# Side-chain replacements in a minibinder against a cytotoxin

The target was a cytotoxin from the Terrabacteria group.

Target sequence: MIVGRTERFKRAAKKLSREDRARLDRALERFAQNPSHPSLGVKRIQATDRIWEGRASDSLRFTFERIEAGIVLRNVGAHDETLKNP

Starting binder sequence: SERRERLERIAFLFESFDKWVKKLKRMLKSGKATEKEIRQVKQTLVNIVLSQVRVAKKLGDKKILKRVKKIQKHLKKVLKL

The two are predicted to dock like this:
């Protein structure tokens, strides 16, 4: 599967600490191997019909859309940030 | 804006096709990839083109649709590798 990154996602990822970036990278690696991995807590965001959320850690969330080839990453950050700007 | 997002997405999908074709050619040249791994990469290429078609239709841009048709022809050749 492919993992696309929007420019918005890239900018958000640059704001992360080195530690949070490592958590994100490990979570995306798990996602690519097994999108249903329980630790990822993947779910559709209630306010949308096409945007999904996953967990990189207890405090770190990422959002994405699904496509035929995989996913396109939209945002990453604190839970409140990704809820407000998925 | 949905149109801006679709334009960004189609650009990414064009780049992804080229990247994954190069990946397939390297795997075949090395001789180290299993038949299962090769089939999975070919399936990913098919799915990239399916995504291109879907986004291109929503955009309705004649140049983008023409490029996707050329990539579909390229895909047919790549699948025979």
């Amino acid at each position: 599967m492919i993992v696309g990154r929007t420019e918005r996602f890239k900018r958000a990822a640059k704001k992360l600490s080195r530690e949070d970036r490592a958590r994100l990278d490990r979570a995306l690696e798990r996602f690519a191997q097994n999108p249903s991995h329980p630790s990822l807590g993947v779910k559709r965001i209630q306010a949308t019909d096409r945007i999904w959320e996953g967990r990189a850690s207890d405090s770190l969330r990422f959002t994405f859309e699904r496509i035929e080839a995989g996913i396109v990453l939209r945002n990453v950050g604190a839970h409140d940030e990704t809820l407000k700007n998925p | 804006s949905e149109r801006r997002e679709r334009l960004e997405r189609i650009a990414f999908l064009f780049e992804s096709f080229d990247k994954w074709v190069k990946k397939l050619k390297r795997m075949l040249k090395s001789g180290k990839a299993t038949e299962k791994e090769i089939r999975q990469v070919k399936q990913t290429l098919v799915n990239i083109v399916l995504s291109q078609v879907r986004v291109a239709k929503k955009l309705g841009d004649k140049k983008i649709l023409k490029r996707v048709k050329k990539i579909q022809k390229h895909l047919k050749k790549v699948l025979k590798l």

All structures and outcomes described here came from a structure prediction model and may not reflect real binding.

## Polar contacts of binder helices 1 and 2

The first design made the binder replacements E8→D, R9→Q and R54→Q. In helix 1, E8 had touched target T6 and E7, while R9 had paired with target E65 and rested against I67 and V72. In helix 2, R54 had formed a salt bridge with target E68. Predicted engagement faded, so the starting sequence remained the parent, the best design so far. D8 kept only T6, Q9 only hydrogen-bonded to E65, and Q54 scarcely reached E68. The lost charge pairing at E68 and nonpolar contact at V72 may both have mattered.

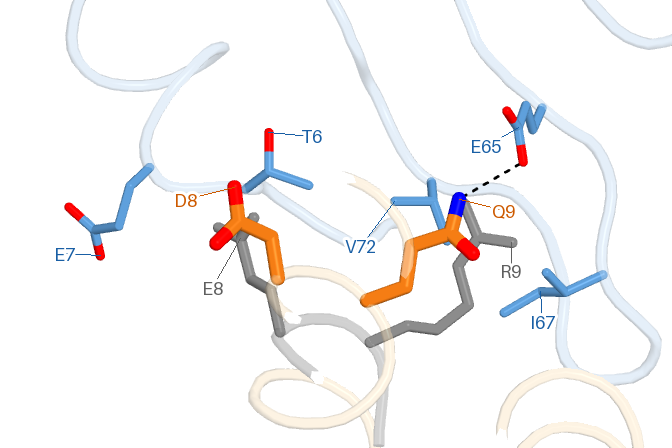
R9→Q and E8→D near target T6, E7, E65, I67 and V72, with old side chains gray, new ones orange and target residues blue. Each close-up shows one of several predicted models, with close polar atoms joined by dashes; the text goes by what most predictions agree on, which may be fewer bonds.

The next design combined S16→W and S51→L. S16 had grazed target I2, and S51 had hydrogen-bonded to the backbone of target loop residues E68 and A69. The model suggested far poorer binding and could not place the binder reliably. Leucine lacks serine's hydroxyl, and either larger side chain could have crowded the interface.

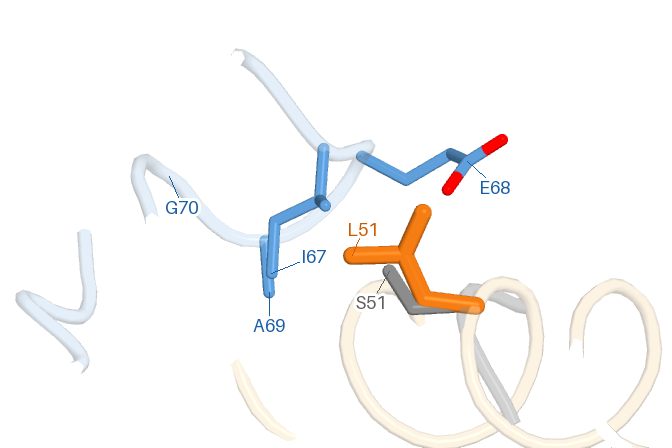
S51→L, overlaid on the parent's pose, near target I67, E68, A69 and G70.

E5→K and L50→Q altered a salt bridge to target R74 and a contact with target E68, respectively. Recognition was predicted to deteriorate sharply, with no dependable binding geometry. A lysine facing R74 would turn attraction into repulsion, although Q50 may have contributed.

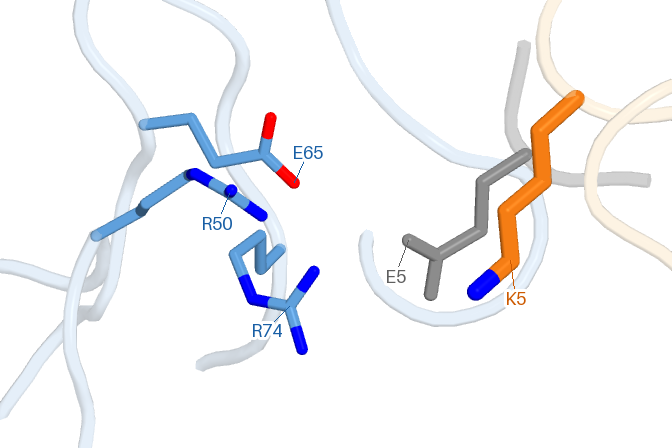
E5→K near target R50, E65 and R74.

## The edge at target I2 and the binder's outer positions

W20→Y changed a helix 1 ring lying against target I2, and L65→K changed a helix 3 residue with no lasting target contact. The modelled interaction was strengthened, and this design became the parent. Y20 still lay against I2, and K65 stayed clear of the target, so the contacts did not explain the gain.

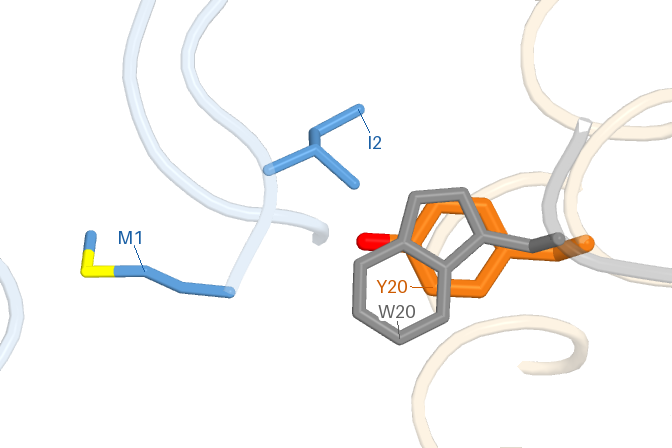
W20→Y beside target M1 and I2.

K36→E, K70→A and K80→A removed lysines from helices 2 and 3, none in steady contact with the target. Predicted binding strength stayed about the same, and the parent was retained. The new residues also lay outside the interface, which probably explained the tolerance.

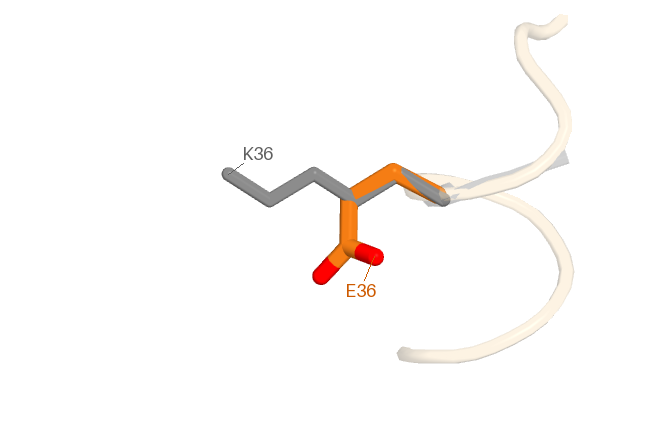
K36→E, with no target residue close enough to be drawn.

## The target's first strand and E68

F12→G and L50→F replaced residues that had rested on target strand residues I2 and G4 and on target E68, respectively. The predicted grip loosened greatly, leaving the binder's placement uncertain. Glycine would remove the ring covering the strand and could destabilize helix 1, though the effect of F50 was not separable.

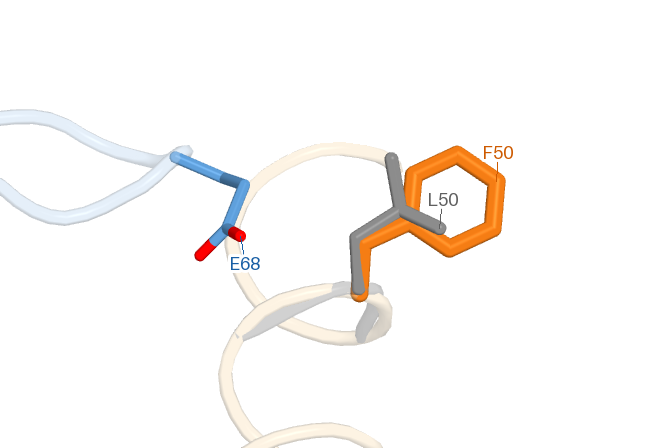
L50→F, overlaid on the parent's pose, beside target E68.

Another design carried E8→F, L13→I and R54→P. E8 had hydrogen-bonded to the backbone of target E7, L13 had brushed target I2 and I67, and R54 had paired with target E68. Computed engagement fell steeply, and no reliable complex emerged. Proline was a plausible cause, since it would both remove the salt bridge and distort helix 2.

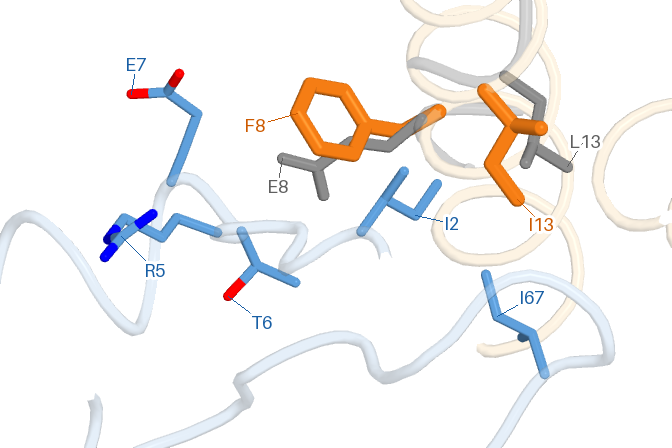
E8→F and L13→I, overlaid on the parent's pose, near target I2, R5, T6, E7 and I67.

Y20→H, R54→K and K58→H changed the ring on target I2, the partner of target E68 and a residue off the interface. The binder was expected to bind about as well as the parent, which was kept. H20 only skimmed I2 and H58 made no steady contact, but K54 preserved the salt bridge, suggesting that either long, positive side chain could serve there.

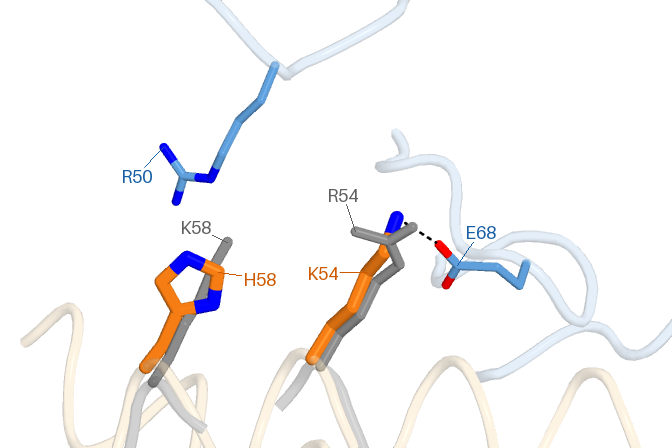
R54→K and K58→H near target R50 and E68.

F12→M and I48→V altered residues that had both lain against target I2, and were joined by K58→Y outside the interface. Predicted recognition deteriorated severely, without a trustworthy pose. Flexible methionine and shorter valine may have covered the strand less well despite remaining hydrophobic.

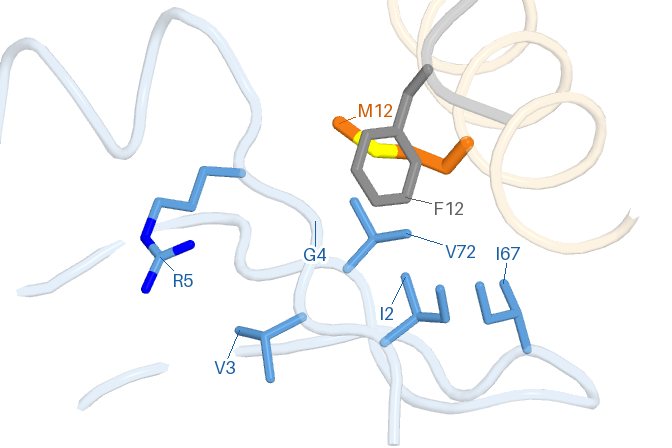
F12→M near target I2, V3, G4, R5, I67 and V72.

E5→I, F12→L and R54→Y replaced the binder's partners for target R74, the first strand and E68, respectively. The modelled interaction was badly undermined, and the binder found no consistent position. Charge pairing and aromatic cover were removed together, so no single cause could be assigned.

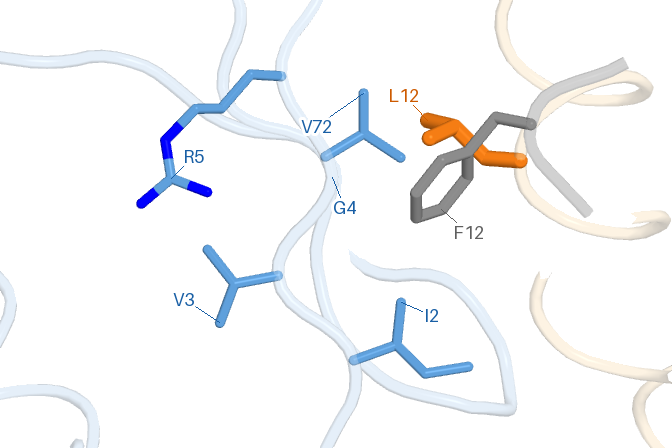
F12→L near target I2, V3, G4, R5 and V72.

## The target loop from I67 to A69

N47→V, I48→L and R54→N all fell in helix 2. N47 had lain against target E68 and A69, I48 had met target I2, and R54 had paired with E68. Predicted binding strength shrank greatly, and the arrangement was unresolved. Asparagine could not supply the positive charge, and the reshaped residues at 47 and 48 may have fitted poorly.

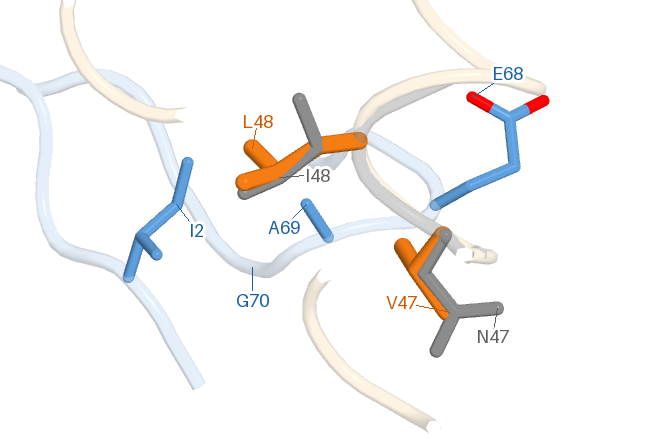
N47→V and I48→L, overlaid on the parent's pose, near target I2, E68, A69 and G70.

N47→S and S51→L changed neighbors that had both contacted target E68 and A69. The expected grip was much looser, again without a credible pose. The recurrence with L51 pointed toward lost backbone hydrogen bonds or crowding, though the accompanying replacement prevented proof.

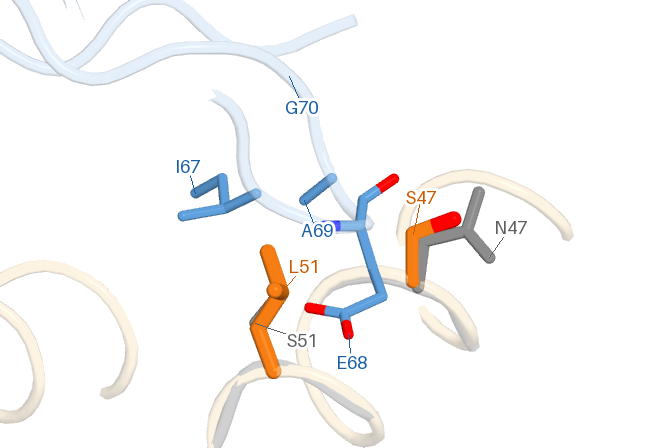
S51→L and N47→S, overlaid on the parent's pose, near target I67, E68, A69 and G70.

R9→L, S51→L and R54→H replaced the residues that had paired with target E65, bonded to the loop backbone and paired with target E68. Predicted engagement dropped sharply, and no placement was convincing. L51 was again suspect, and histidine, short and mostly neutral, was probably a poor partner for E68.

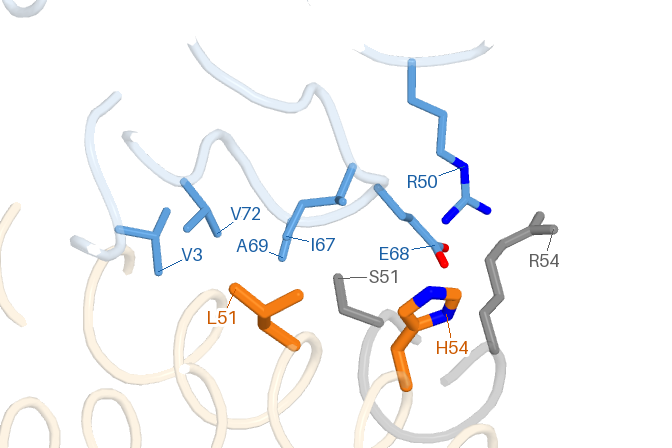
S51→L and R54→H near target V3, R50, I67, E68, A69 and V72.

## Binder helix 1 at target R50, E65 and R74

A further design combined R9→I, T44→I and H74→E. R9 had contacted target E65, I67 and V72, T44 had grazed target I2, and H74 had made no steady contact. The model favored this binder over its parent, and it became the new parent. I9 rested on V72, I44 still only grazed I2, and binder E74 stayed off the interface. Binder R6 took over the pairing with target E65, despite lying near target R50, while binder E5 gained a salt bridge to that arginine. Binder E8 left target T6. The rearranged charge network may have helped, but no replacement could be credited alone.

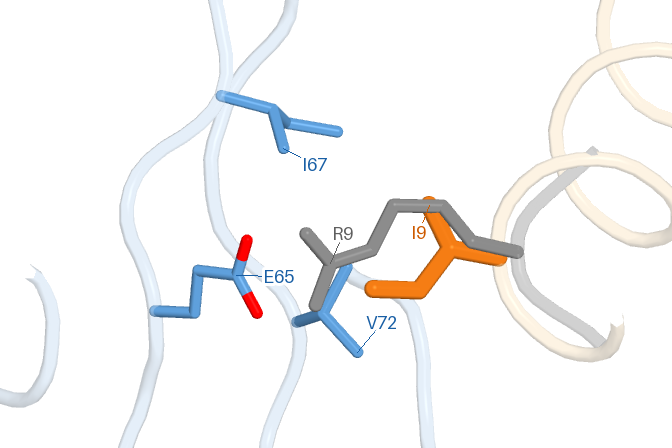
R9→I near target E65, I67 and V72.

E5→Y, I9→M and S51→K replaced the residues contacting target R50 and R74, V72, and the loop backbone, respectively. Recognition was predicted to decline, and the parent stood. The binder shifted, with Y5 against target T6, V72 and R74, M9 against E65, I67 and V72, and K51 paired with E65 in place of binder R6. These contacts apparently did not repay the lost bonds to the arginines and loop backbone.

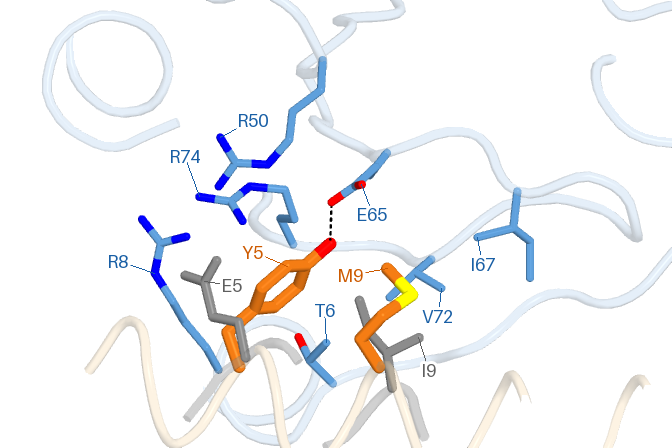
E5→Y and I9→M near target T6, R8, R50, E65, I67, V72 and R74.

R6→Y, E8→Q and I44→E changed residues that had paired with target E65, bonded to the target E7 backbone and brushed target I2. The computed interaction was greatly weakened. Y6 hydrogen-bonded to target R50, Q8 kept the backbone bond, and E44 reached the backbone of target M1. Binder E5 exchanged target R50 for R8. Disruption of the network around E65 and R50 was a likely contributor.

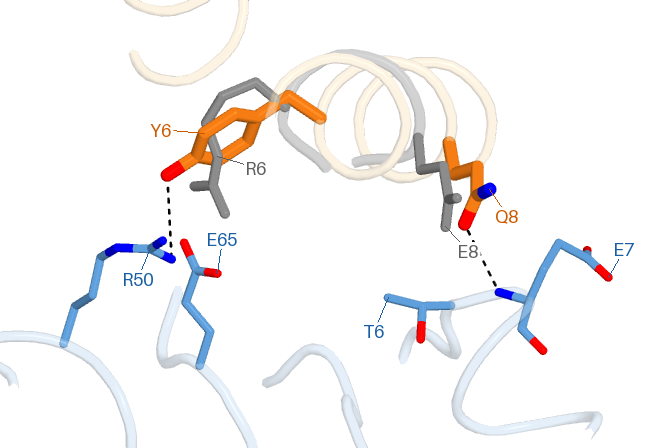
R6→Y and E8→Q near target T6, E7, R50 and E65.

E5→Q, L13→I and L50→Y altered the partner of target R50 and R74, a light contact with target I2 and I67, and a contact with target E68. Predicted binding strength fell markedly. In a shifted pose, Q5 touched target T6 and R74 and hydrogen-bonded to R8, I13 met I67, and Y50 lost E68. Neutral glutamine could not reproduce the salt bridges, which may partly explain the decline.

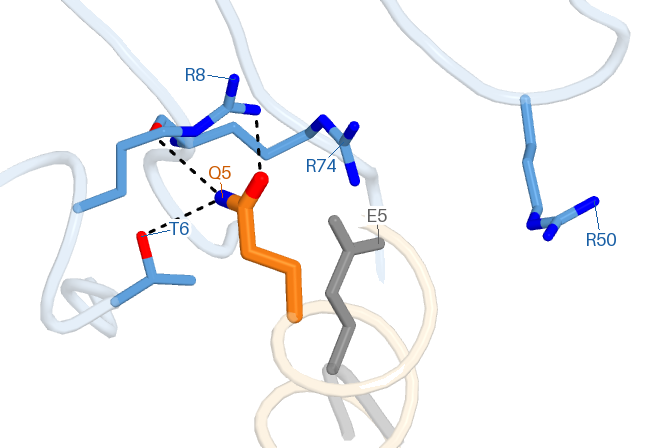
E5→Q near target T6, R8, R50 and R74.

E5→Y returned with L13→F, again replacing the glutamate between the target arginines and the leucine near target I2 and I67. The modelled grip loosened considerably. Y5 lay against target T6, V72 and R74 and hydrogen-bonded to E65, and F13 met I67, while binder F12 lost target V3. Added aromatic contact seemed a poor substitute for charge pairing.

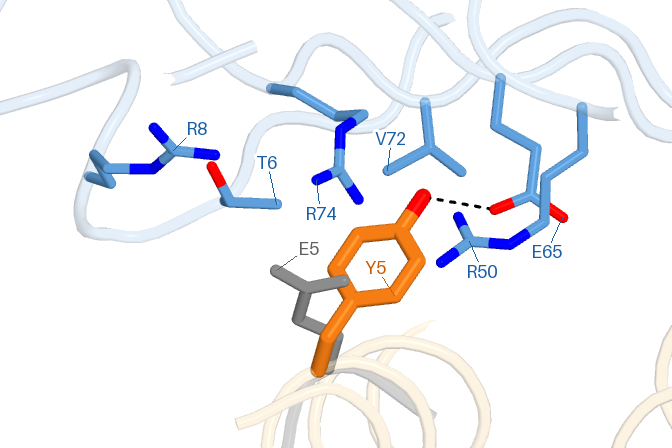
E5→Y near target T6, R8, R50, E65, V72 and R74.

E2→R, L50→W and R54→A changed a helix 1 salt bridge to target R50 and the helix 2 contacts with target E68. Predicted engagement diminished. R2 displaced binder R6 as the partner of target E65 but sat near the like charges of target R50 and R74. W50 still touched E68, whereas A54 did not. Repulsion and the lost E68 salt bridge were plausible causes.

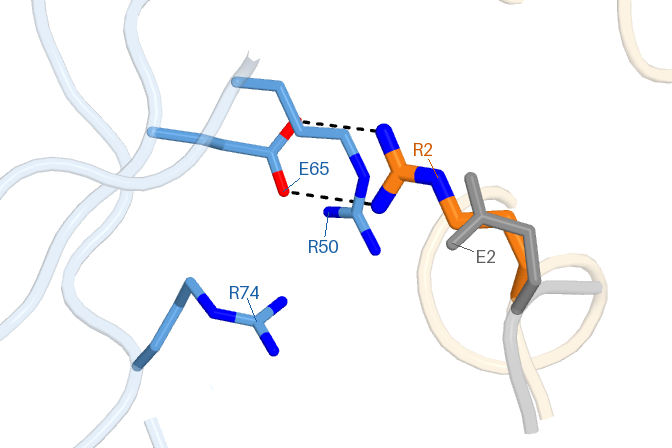
E2→R near target R50, E65 and R74.

## What the predictions favored at this interface

The best design carried R9→I, W20→Y, T44→I, L65→K and H74→E. It had a confidently modelled interface and was predicted to bind far better than the starting sequence.

Final binder sequence: SERRERLEIIAFLFESFDKYVKKLKRMLKSGKATEKEIRQVKQILVNIVLSQVRVAKKLGDKKIKKRVKKIQKELKKVLKL

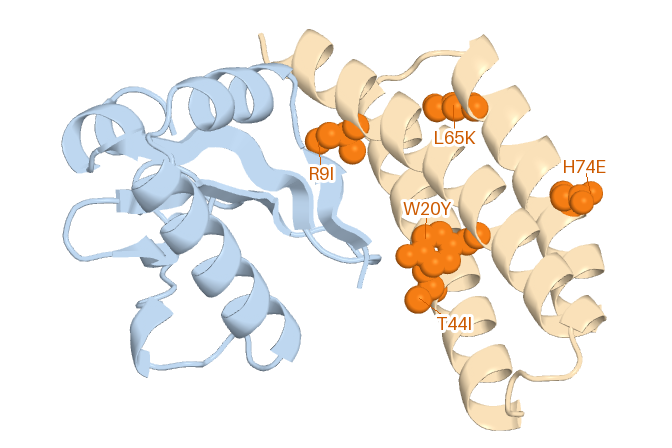
The final complex, with the target pale blue, the binder pale orange and side chains differing from the start as orange spheres.

Because replacements always came in groups, the preferences at individual positions remained inferences. In helix 1, the predictions favored acidic E2 and E5 facing target R50, with E5 also pairing with target R74, and positive R6 facing target E65. Binder E8 bonded to the target E7 backbone. Nonpolar cover came from binder I9 on target V72, F12 on target I2, V3 and G4, and Y20 and I48 on I2.

In helix 2, the predictions favored binder N47 and L50 against the target's E68 loop, a small hydrogen-bonding serine at 51, and arginine or lysine at 54 to pair with E68. Outer positions 36, 70 and 80 tolerated change. The changes to avoid, each seen only in designs predicted to bind worse, were removing the negative charge at 5 or the positive charge at 54, losing the ring at 12, and placing a bulky residue at 51.